The target was an mRNA interferase from Bacteria, and the site chosen on it posed a mixed chemical problem. Greasy and aromatic side chains lay beside several lysines, an acidic residue and stretches of exposed backbone, so a binder had to bury apolar surface while still satisfying charge and hydrogen bonding close by. Every structure and every outcome described here was computed by a model; none was measured in an experiment.

Target sequence: MSRTYLRGDLYYADLGHGIGSEQKGTRPVVIIQNNVGNKYSPTVIIAAITSKANIKAKLPTHYYLDAGNGLTQPSLVLLEQIRTVDKRRLSGYIGRLDEKHIRGINHALAVSIGLIEPVPPKLTLCLCGACADAFRGTGAFALREATPGQAEKEVCVYCGQRPGVEYVVTPKGGAGV

The binder was a minibinder of 75 residues. Its first helix and the loop after it faced the target's K56, Y63, Y64 and the strand L123 to L125, while its second helix lay over F135, F141 and A134. In the modelled complex, the binder's Q27 side chain hydrogen-bonded to the backbone of T124, N28 did the same at Y64, and E37 formed a salt bridge with K56.

Starting sequence: NKEEKMKEYRKKYRKIKSKLKEQMEKQNFRMEDEEAEEKFLEAQVNTMFEEWLIRDKGLSPEEAAEVVKIVAAEQ

Here is the predicted structure of the unmutated complex.
């Protein structure tokens, strides 16, 4: 029941036939239009979503979504495939993205329409002390705690056994001589 | 025996690679091109695999480096 269209809502939409590489047919879309427009306009602005097993973002205008938020498969939001459509093209409500995903979509959208140059997203890994020390010891990576004073301890993504904290992991990039 | 150990090592290497690749995909991590992403992934995998060999399997640093060289080259 989403008669109220909000930015970040996922719907099935009938995109019609399309030409060439345009996304077409009935598929998931995300609403990217501002909420004043969503309330008062007969139209919304959407980005197409595509799904496949082992899907991977290939362009800075792609945003990866894992299964969840009502989606049953890993998917890509294609911020280079944006359209204005009449609200009558929207059919089944699927779900709503959280703020983290909306921020990532905002970045991909801004790149797509030329407002910013691509900035690579940061990689965050849950690492136990031993694995974090290993990364530091190589000199090839910079680590910083993603959230100071982290209270929750998830299991280390690498060892699968020891509790860890979230680190932002970046390459140092230098030739390292 | 040595062949059974190498089977275990190769399995762990693939598991580490799979886990790290999944994290990069789930977080929309990208670099300037696919070659750079592959190099970054390989560096992470080799680092974590070498530490596992030393810490969890008891290899010397020299032994671990040799195993990493062999197993990584097979990819």
């Amino acid at each position: 029941m989403s008669r109220t269209y909000l930015r970040g809502d996922l719907y099935y939409a009938d995109l019609g036939h399309g030409i060439g590489s345009e996304q077409k047919g009935t598929r998931p879309v995300v609403i990217i239009q501002n909420n004043v427009g969503n309330k008062y306009s007969p139209t919304v602005i959407i980005a197409a979503i595509t799904s496949k097993a082992n899907i991977k973002a290939k362009l800075p205008t792609h945003y990866y979504l894992d299964a969840g938020n009502g989606l049953t498969q890993p998917s890509l939001v294609l911020l280079e495939q944006i359209r204005t459509v009449d609200k009558r093209r929207l059919s089944g409500y699927i779900g709503r993205l959280d703020e983290k995903h909306i921020r990532g979509i905002n970045h991909a959208l801004a790149v797509s329409i030329g407002l910013i140059e691509p900035v690579p997203p940061k990689l965050t890994l849950c690492l136990c002390g031993a694995c974090a020390d290993a990364f530091r010891g190589t000199g090839a990576f910079a680590l910083r705690e993603a959230t100071p004073g982290q209270a929750e301890k998830e299991v280390c993504v690498y060892c699968g056994q020891r509790p860890g904290v979230e680190y932002v992991v970046t390459p140092k990039g230098g030739a390292g001589v | 025996n040595k062949e059974e150990k190498m089977k275990e090592y190769r399995k762990k290497y693939r598991k580490i690679k799979s886990k790290l690749k999944e994290q990069m995909e789930k977080q929309n991590f990208r670099m300037e091109d696919e070659e750079a992403e592959e190099k970054f992934l390989e560096a992470q995998v080799n680092t974590m695999f070498e530490e596992w060999l030393i810490r969890d399997k008891g290899l010397s640093p020299e032994e671990a480096a040799e195993v990493v060289k062999i197993v990584a080259a097979e990819q």

The first variant carried E25I, in helix 1, and the edit was predicted to be beneficial. E25 had made only slight contact with the target's K56 and Y64, whereas I25 packed against both. An apolar side chain probably suited the tyrosine ring and the carbon chain of the lysine better than a charged one. R30 lost its hydrogen bond to the backbone of H62 but gained contact with K58. I25 was carried forward.

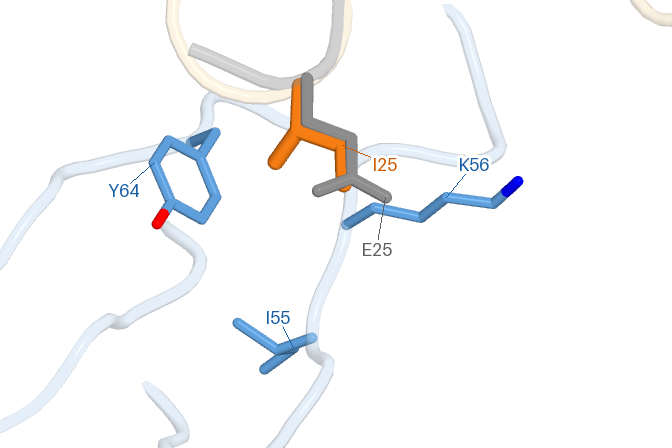
Close-up of E25I, with the old side chain in gray, the new one in orange and the target's I55, K56 and Y64 in blue. Each close-up shows one of several predicted models, with close polar atoms joined by dashes; the discussion ignores those that don't recur across predictions.

Next came F40Y, in helix 2, and predicted binding was reduced. F40 had packed against L123, F141 and P171 of the target; Y40 kept the last two but lost L123. The added hydroxyl made the ring more polar, which may have cost something beside leucine. The running best kept F40.

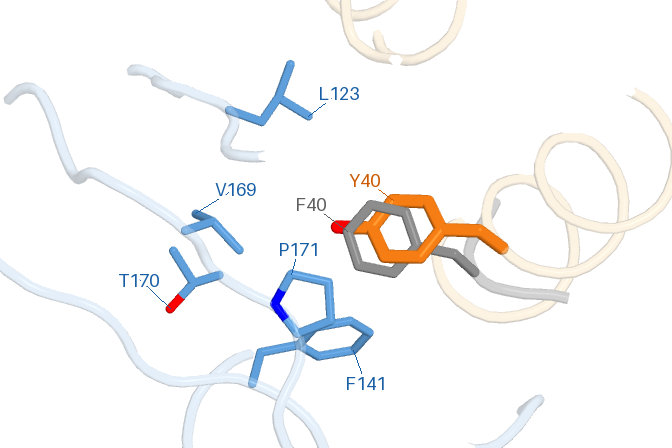
Close-up of F40Y with the target's L123, F141, V169, T170 and P171.

The third variant combined K19V in helix 1, F29L in the loop and A43M in helix 2. It was predicted to be strongly deleterious. Before the edits, K19 had only grazed V157 and Y158, F29 had packed on P121 and L123, and A43 had sat against F141. The model gave no trustworthy placement for the variant, so its new contacts could not be read. Loss of the aromatic ring at 29 may have contributed, but the three edits could not be separated. None was retained.

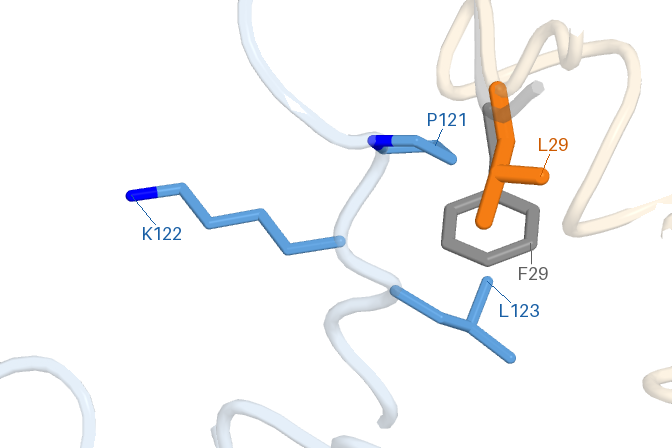
Close-up of F29L with the target's P121, K122 and L123.

Q27T, near the end of helix 1, was then tested alone, and predicted binding was greatly reduced. Q27 had both packed on T124 and hydrogen-bonded to its backbone. Threonine is also polar but shorter, and it may not have reached far enough to replace that pairing. Here too the predicted pose was too uncertain to show what T27 did. Q27 stayed.

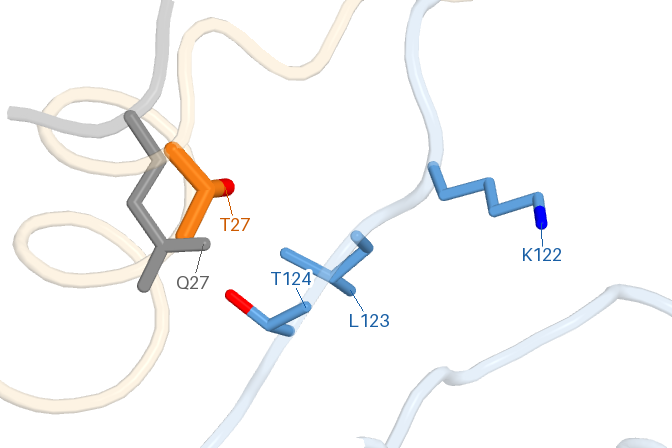
Close-up of Q27T with the target's K122, L123 and T124.

A further variant brought together K26R in helix 1, T47V in helix 2 and V68A in helix 3, and it was predicted to be beneficial. R26 kept the salt bridge that K26 had made with the target's D66 and also packed against that residue. V47 held the contacts of T47 with A134, F135 and T138 and added F141, as might be expected of a less polar side chain among apolar neighbors. Position 68 had no steady contact before or after. The gain belonged to the set, since no edit was isolated, and all three joined the running best.

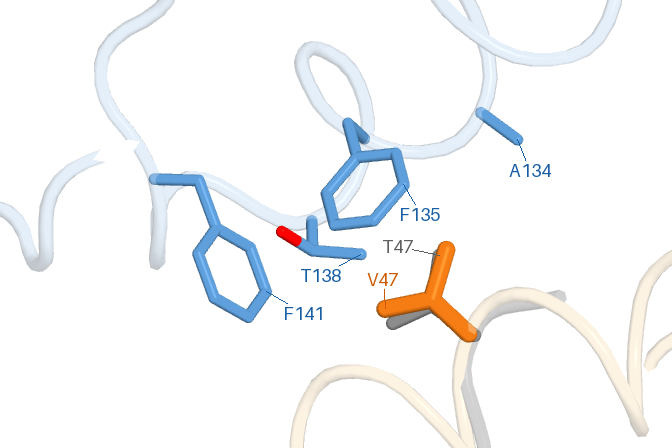
Close-up of T47V with the target's A134, F135, T138 and F141.

A43V and M48I, both in helix 2, were introduced together, and predicted binding was reduced. V43 still packed on F141, and I48 still met C131, F135 and Y158. D56 even gained a salt bridge with the target's R162, while V47 lost F141 and Q23 lost V157. Those two losses may have mattered, but the contacts at the edited positions did not explain the result. The running best was left as it was.

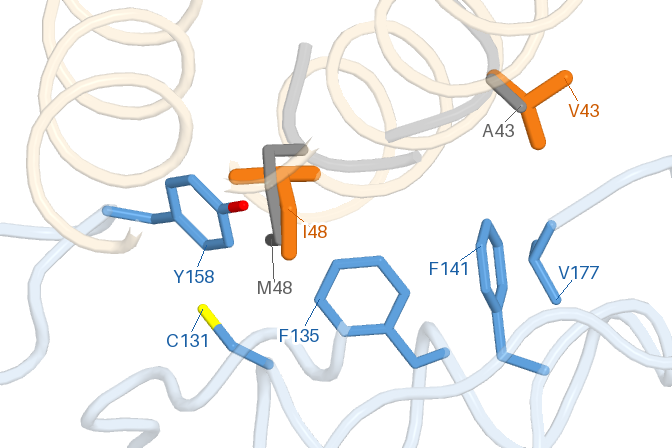
Close-up of A43V and M48I with the target's C131, F135, F141, Y158 and V177.

The next variant paired R30S in the loop with F40Y in helix 2, and it was predicted to be strongly deleterious. R30 had packed along A57, K58, L59 and P60, and F40 against L123, F141, V169 and P171. No reliable pose was obtained. Serine is far smaller than arginine and could hardly have covered the same stretch, which may account for part of the fall. Neither edit was kept.

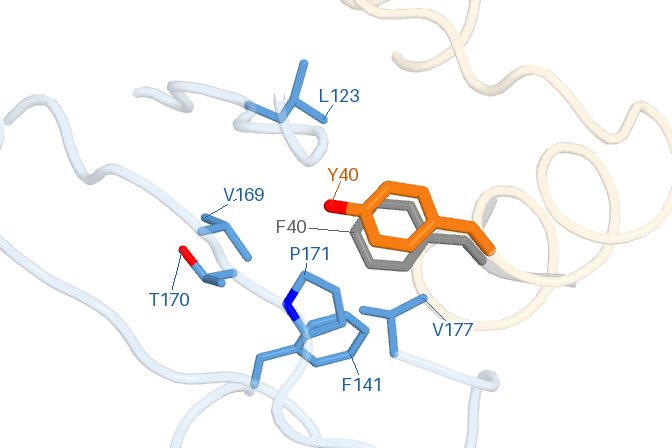
Close-up of F40Y with the target's L123, F141, V169, T170, P171 and V177.

N28L and M31L, both in the loop, followed, and predicted binding was greatly reduced. N28 had packed on Y63 and Y64 and hydrogen-bonded to the backbone of Y64; M31 had only brushed P171. Leucine's side chain cannot form a hydrogen bond, so the loss of that bond at 28 was a likely contributor, although the pose was not dependable and M31L was not tested alone. Both original residues remained.

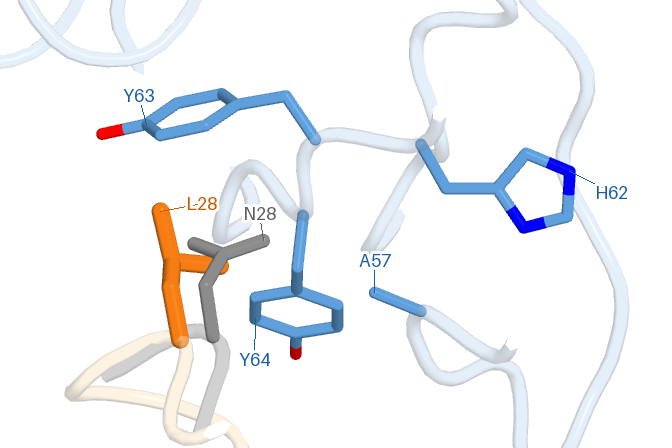
Close-up of N28L, laid onto the earlier design's pose, with the target's A57, H62, Y63 and Y64.

Q44L and M48L, neighbors along helix 2, were then made together, and the pair was predicted to be beneficial. L44 packed on F135 and F141 as Q44 had, and L48 met C131, F135 and Y158 as M48 had. Exchanging a polar amide for an apolar side chain between two phenylalanines was a plausible source of the gain, though the pair was never split. Elsewhere, K12 gained a hydrogen bond to the backbone of Y158 and K19 packed on that residue, while F40 lost L123 and A43 lost F141. Both leucines were carried forward.

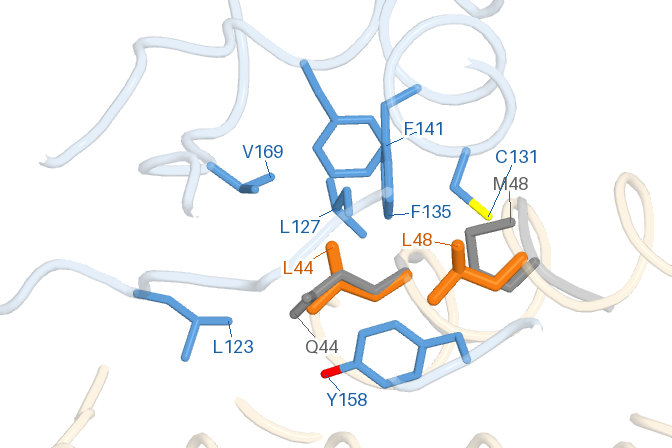
Close-up of Q44L and M48L with the target's L123, L127, C131, F135, F141, Y158 and V169.

K39R, in helix 2, was predicted to be neutral. Neither lysine nor arginine touched the target steadily, and the positive charge was conserved, so little change was to be expected. N28 lost its packing on Y64 in this model. The running best retained K39.

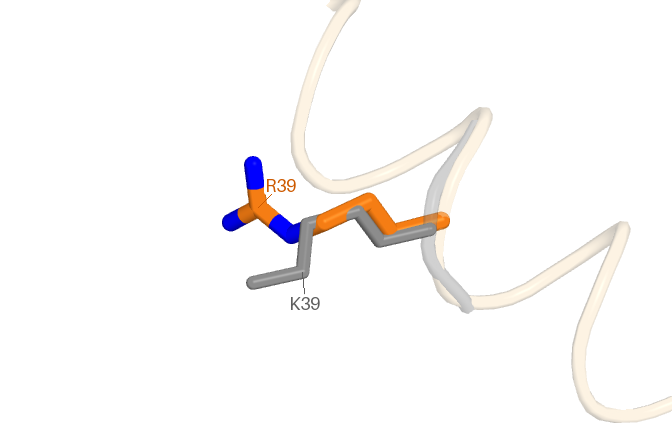
Close-up of K39R, with no target residue near enough to be drawn.

K19T in helix 1 and F29D in the loop were combined next, and predicted binding was greatly reduced. T19 kept the contact with Y158. D29 formed a salt bridge with the target's K122 but gave up P121 and L123, which F29 had covered. The new charge pairing apparently did not repay the lost apolar contact, although K19T was not isolated. I25 also lost K56, and R26 no longer packed on D66. Both edits were dropped.

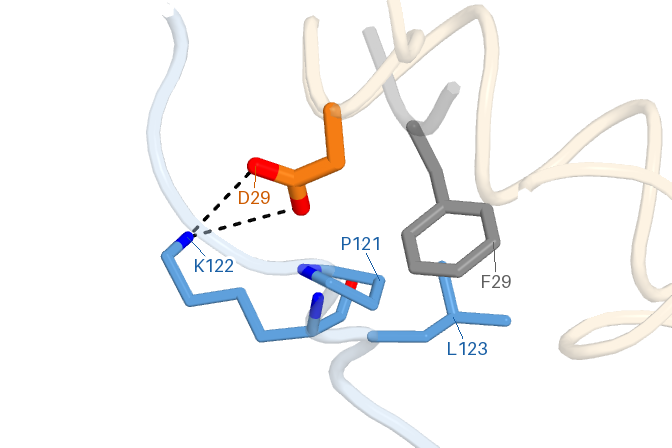
Close-up of F29D with the target's P121, K122 and L123.

F40Y appeared once more, now alongside E42M, also in helix 2, and this variant was predicted to be beneficial. By this stage F40 no longer touched L123, and Y40 kept both of its remaining partners, F141 and P171. With no leucine contact left to lose, the hydroxyl may have been better tolerated. Position 42 had no steady contact before or after, so the contacts did not show where the gain arose, and neither edit could be credited alone. Both entered the running best.

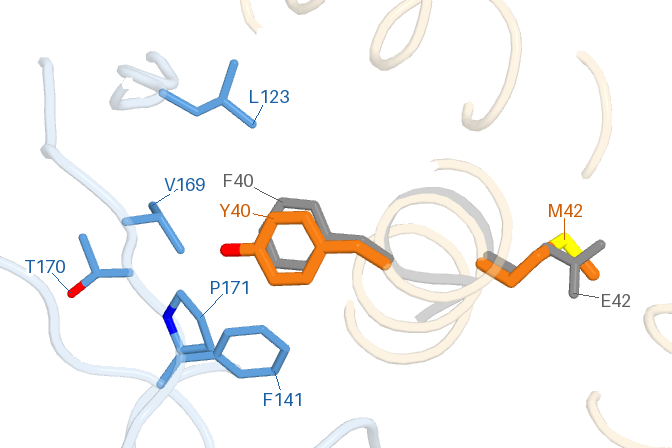
Close-up of F40Y and E42M with the target's L123, F141, V169, T170 and P171.

N28Q, in the loop, was predicted to be deleterious. Q28 still packed on Y63 and Y64 and hydrogen-bonded to the backbone of Y64, and it added contact with A57 and a bond to the backbone of H62. The contacts therefore did not explain the drop; a cost of holding the longer, more flexible side chain in place was one possibility. N28 stayed.

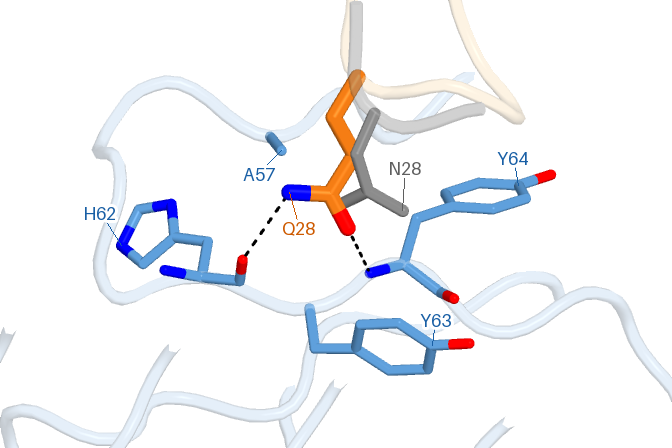
Close-up of N28Q with the target's A57, H62, Y63 and Y64.

With F29V, at the next loop position, predicted binding was again reduced. V29 touched P121 and L123 just as F29 had, but valine is smaller and lacks the aromatic ring, so it probably buried less surface there. K21 also came close to the target's K56, a pairing of like charges. F29 was retained.

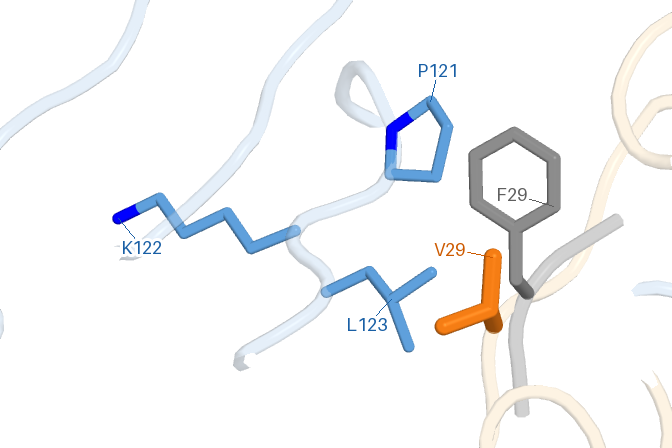
Close-up of F29V with the target's P121, K122 and L123.

M31Y in the loop was joined by E34P and K39R in helix 2, and the combination was predicted to be strongly deleterious. Y31 made only faint contact with P171 and A175, and positions 34 and 39 touched nothing steadily. K39R had been neutral alone, which shifted suspicion to the other two edits. Proline often disturbs helices, so E34P may have harmed the binder's own fold. None was kept.

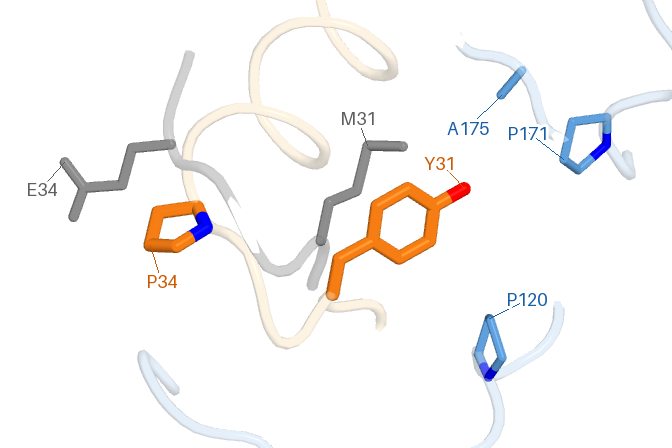
Close-up of M31Y and E34P with the target's P120, P171 and A175.

The last variant held R30S in the loop and D56E in helix 2, and it was predicted to be deleterious. R30 had packed on A57, K58, L59 and P60, whereas S30 only grazed K56, A57 and P121. E56 gained a salt bridge with R162, which evidently did not offset the rest. Serine was probably too small for this stretch, though the edits were not separated. The running best did not change.

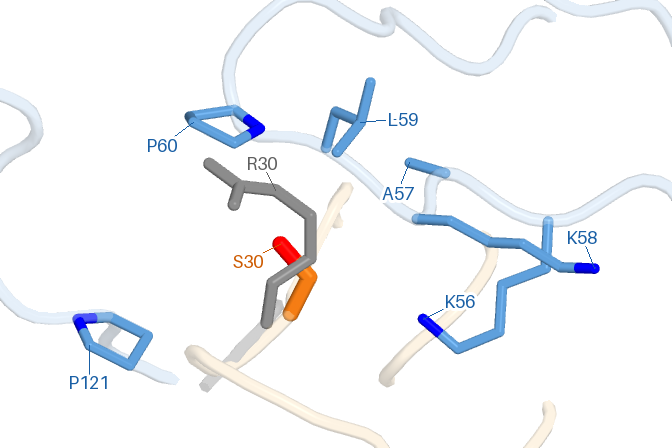
Close-up of R30S with the target's K56, A57, K58, L59, P60 and P121.

The overall best was therefore the variant that had brought in F40Y and E42M, which also carried E25I, K26R, T47V, V68A, Q44L and M48L. Its predicted binding was far better than that of the starting design.

Final sequence: NKEEKMKEYRKKYRKIKSKLKEQMIRQNFRMEDEEAEEKYLMALVNVLFEEWLIRDKGLSPEEAAEVAKIVAAEQ

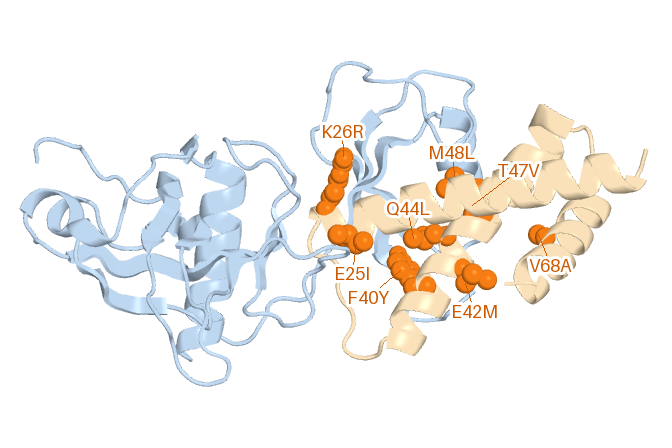
The whole final complex, with the target in pale blue, the binder in pale orange and the side chains that differ from the start as orange spheres.

Taken together, the predictions favored a binder that met this target with apolar side chains on helix 2 and a precise, partly polar set on helix 1 and the loop. On helix 2, positions 44, 47 and 48 faced A134, F135, F141 and Y158, and the favored designs held leucine, valine and leucine there, although each arrived with other edits. Position 40 called for an aromatic ring against F141 and P171; whether tyrosine or phenylalanine was preferred seemed to depend on the surroundings. On helix 1, an apolar residue at 25 suited K56 and Y64, a positive charge at 26 answered D66, and Q27 was best left to bond with the backbone of T124. In the loop, N28 was favored over glutamine and, less certainly, over leucine. F29 was favored over valine, and the combined variants with leucine or aspartate there also fared badly. A long side chain at 30 appeared to be needed along A57 to P60, since both variants with serine fell. The predictions advised against trading apolar contact for a new salt bridge, as with K122, and against proline at 34, with the caution that neither edit was tested alone.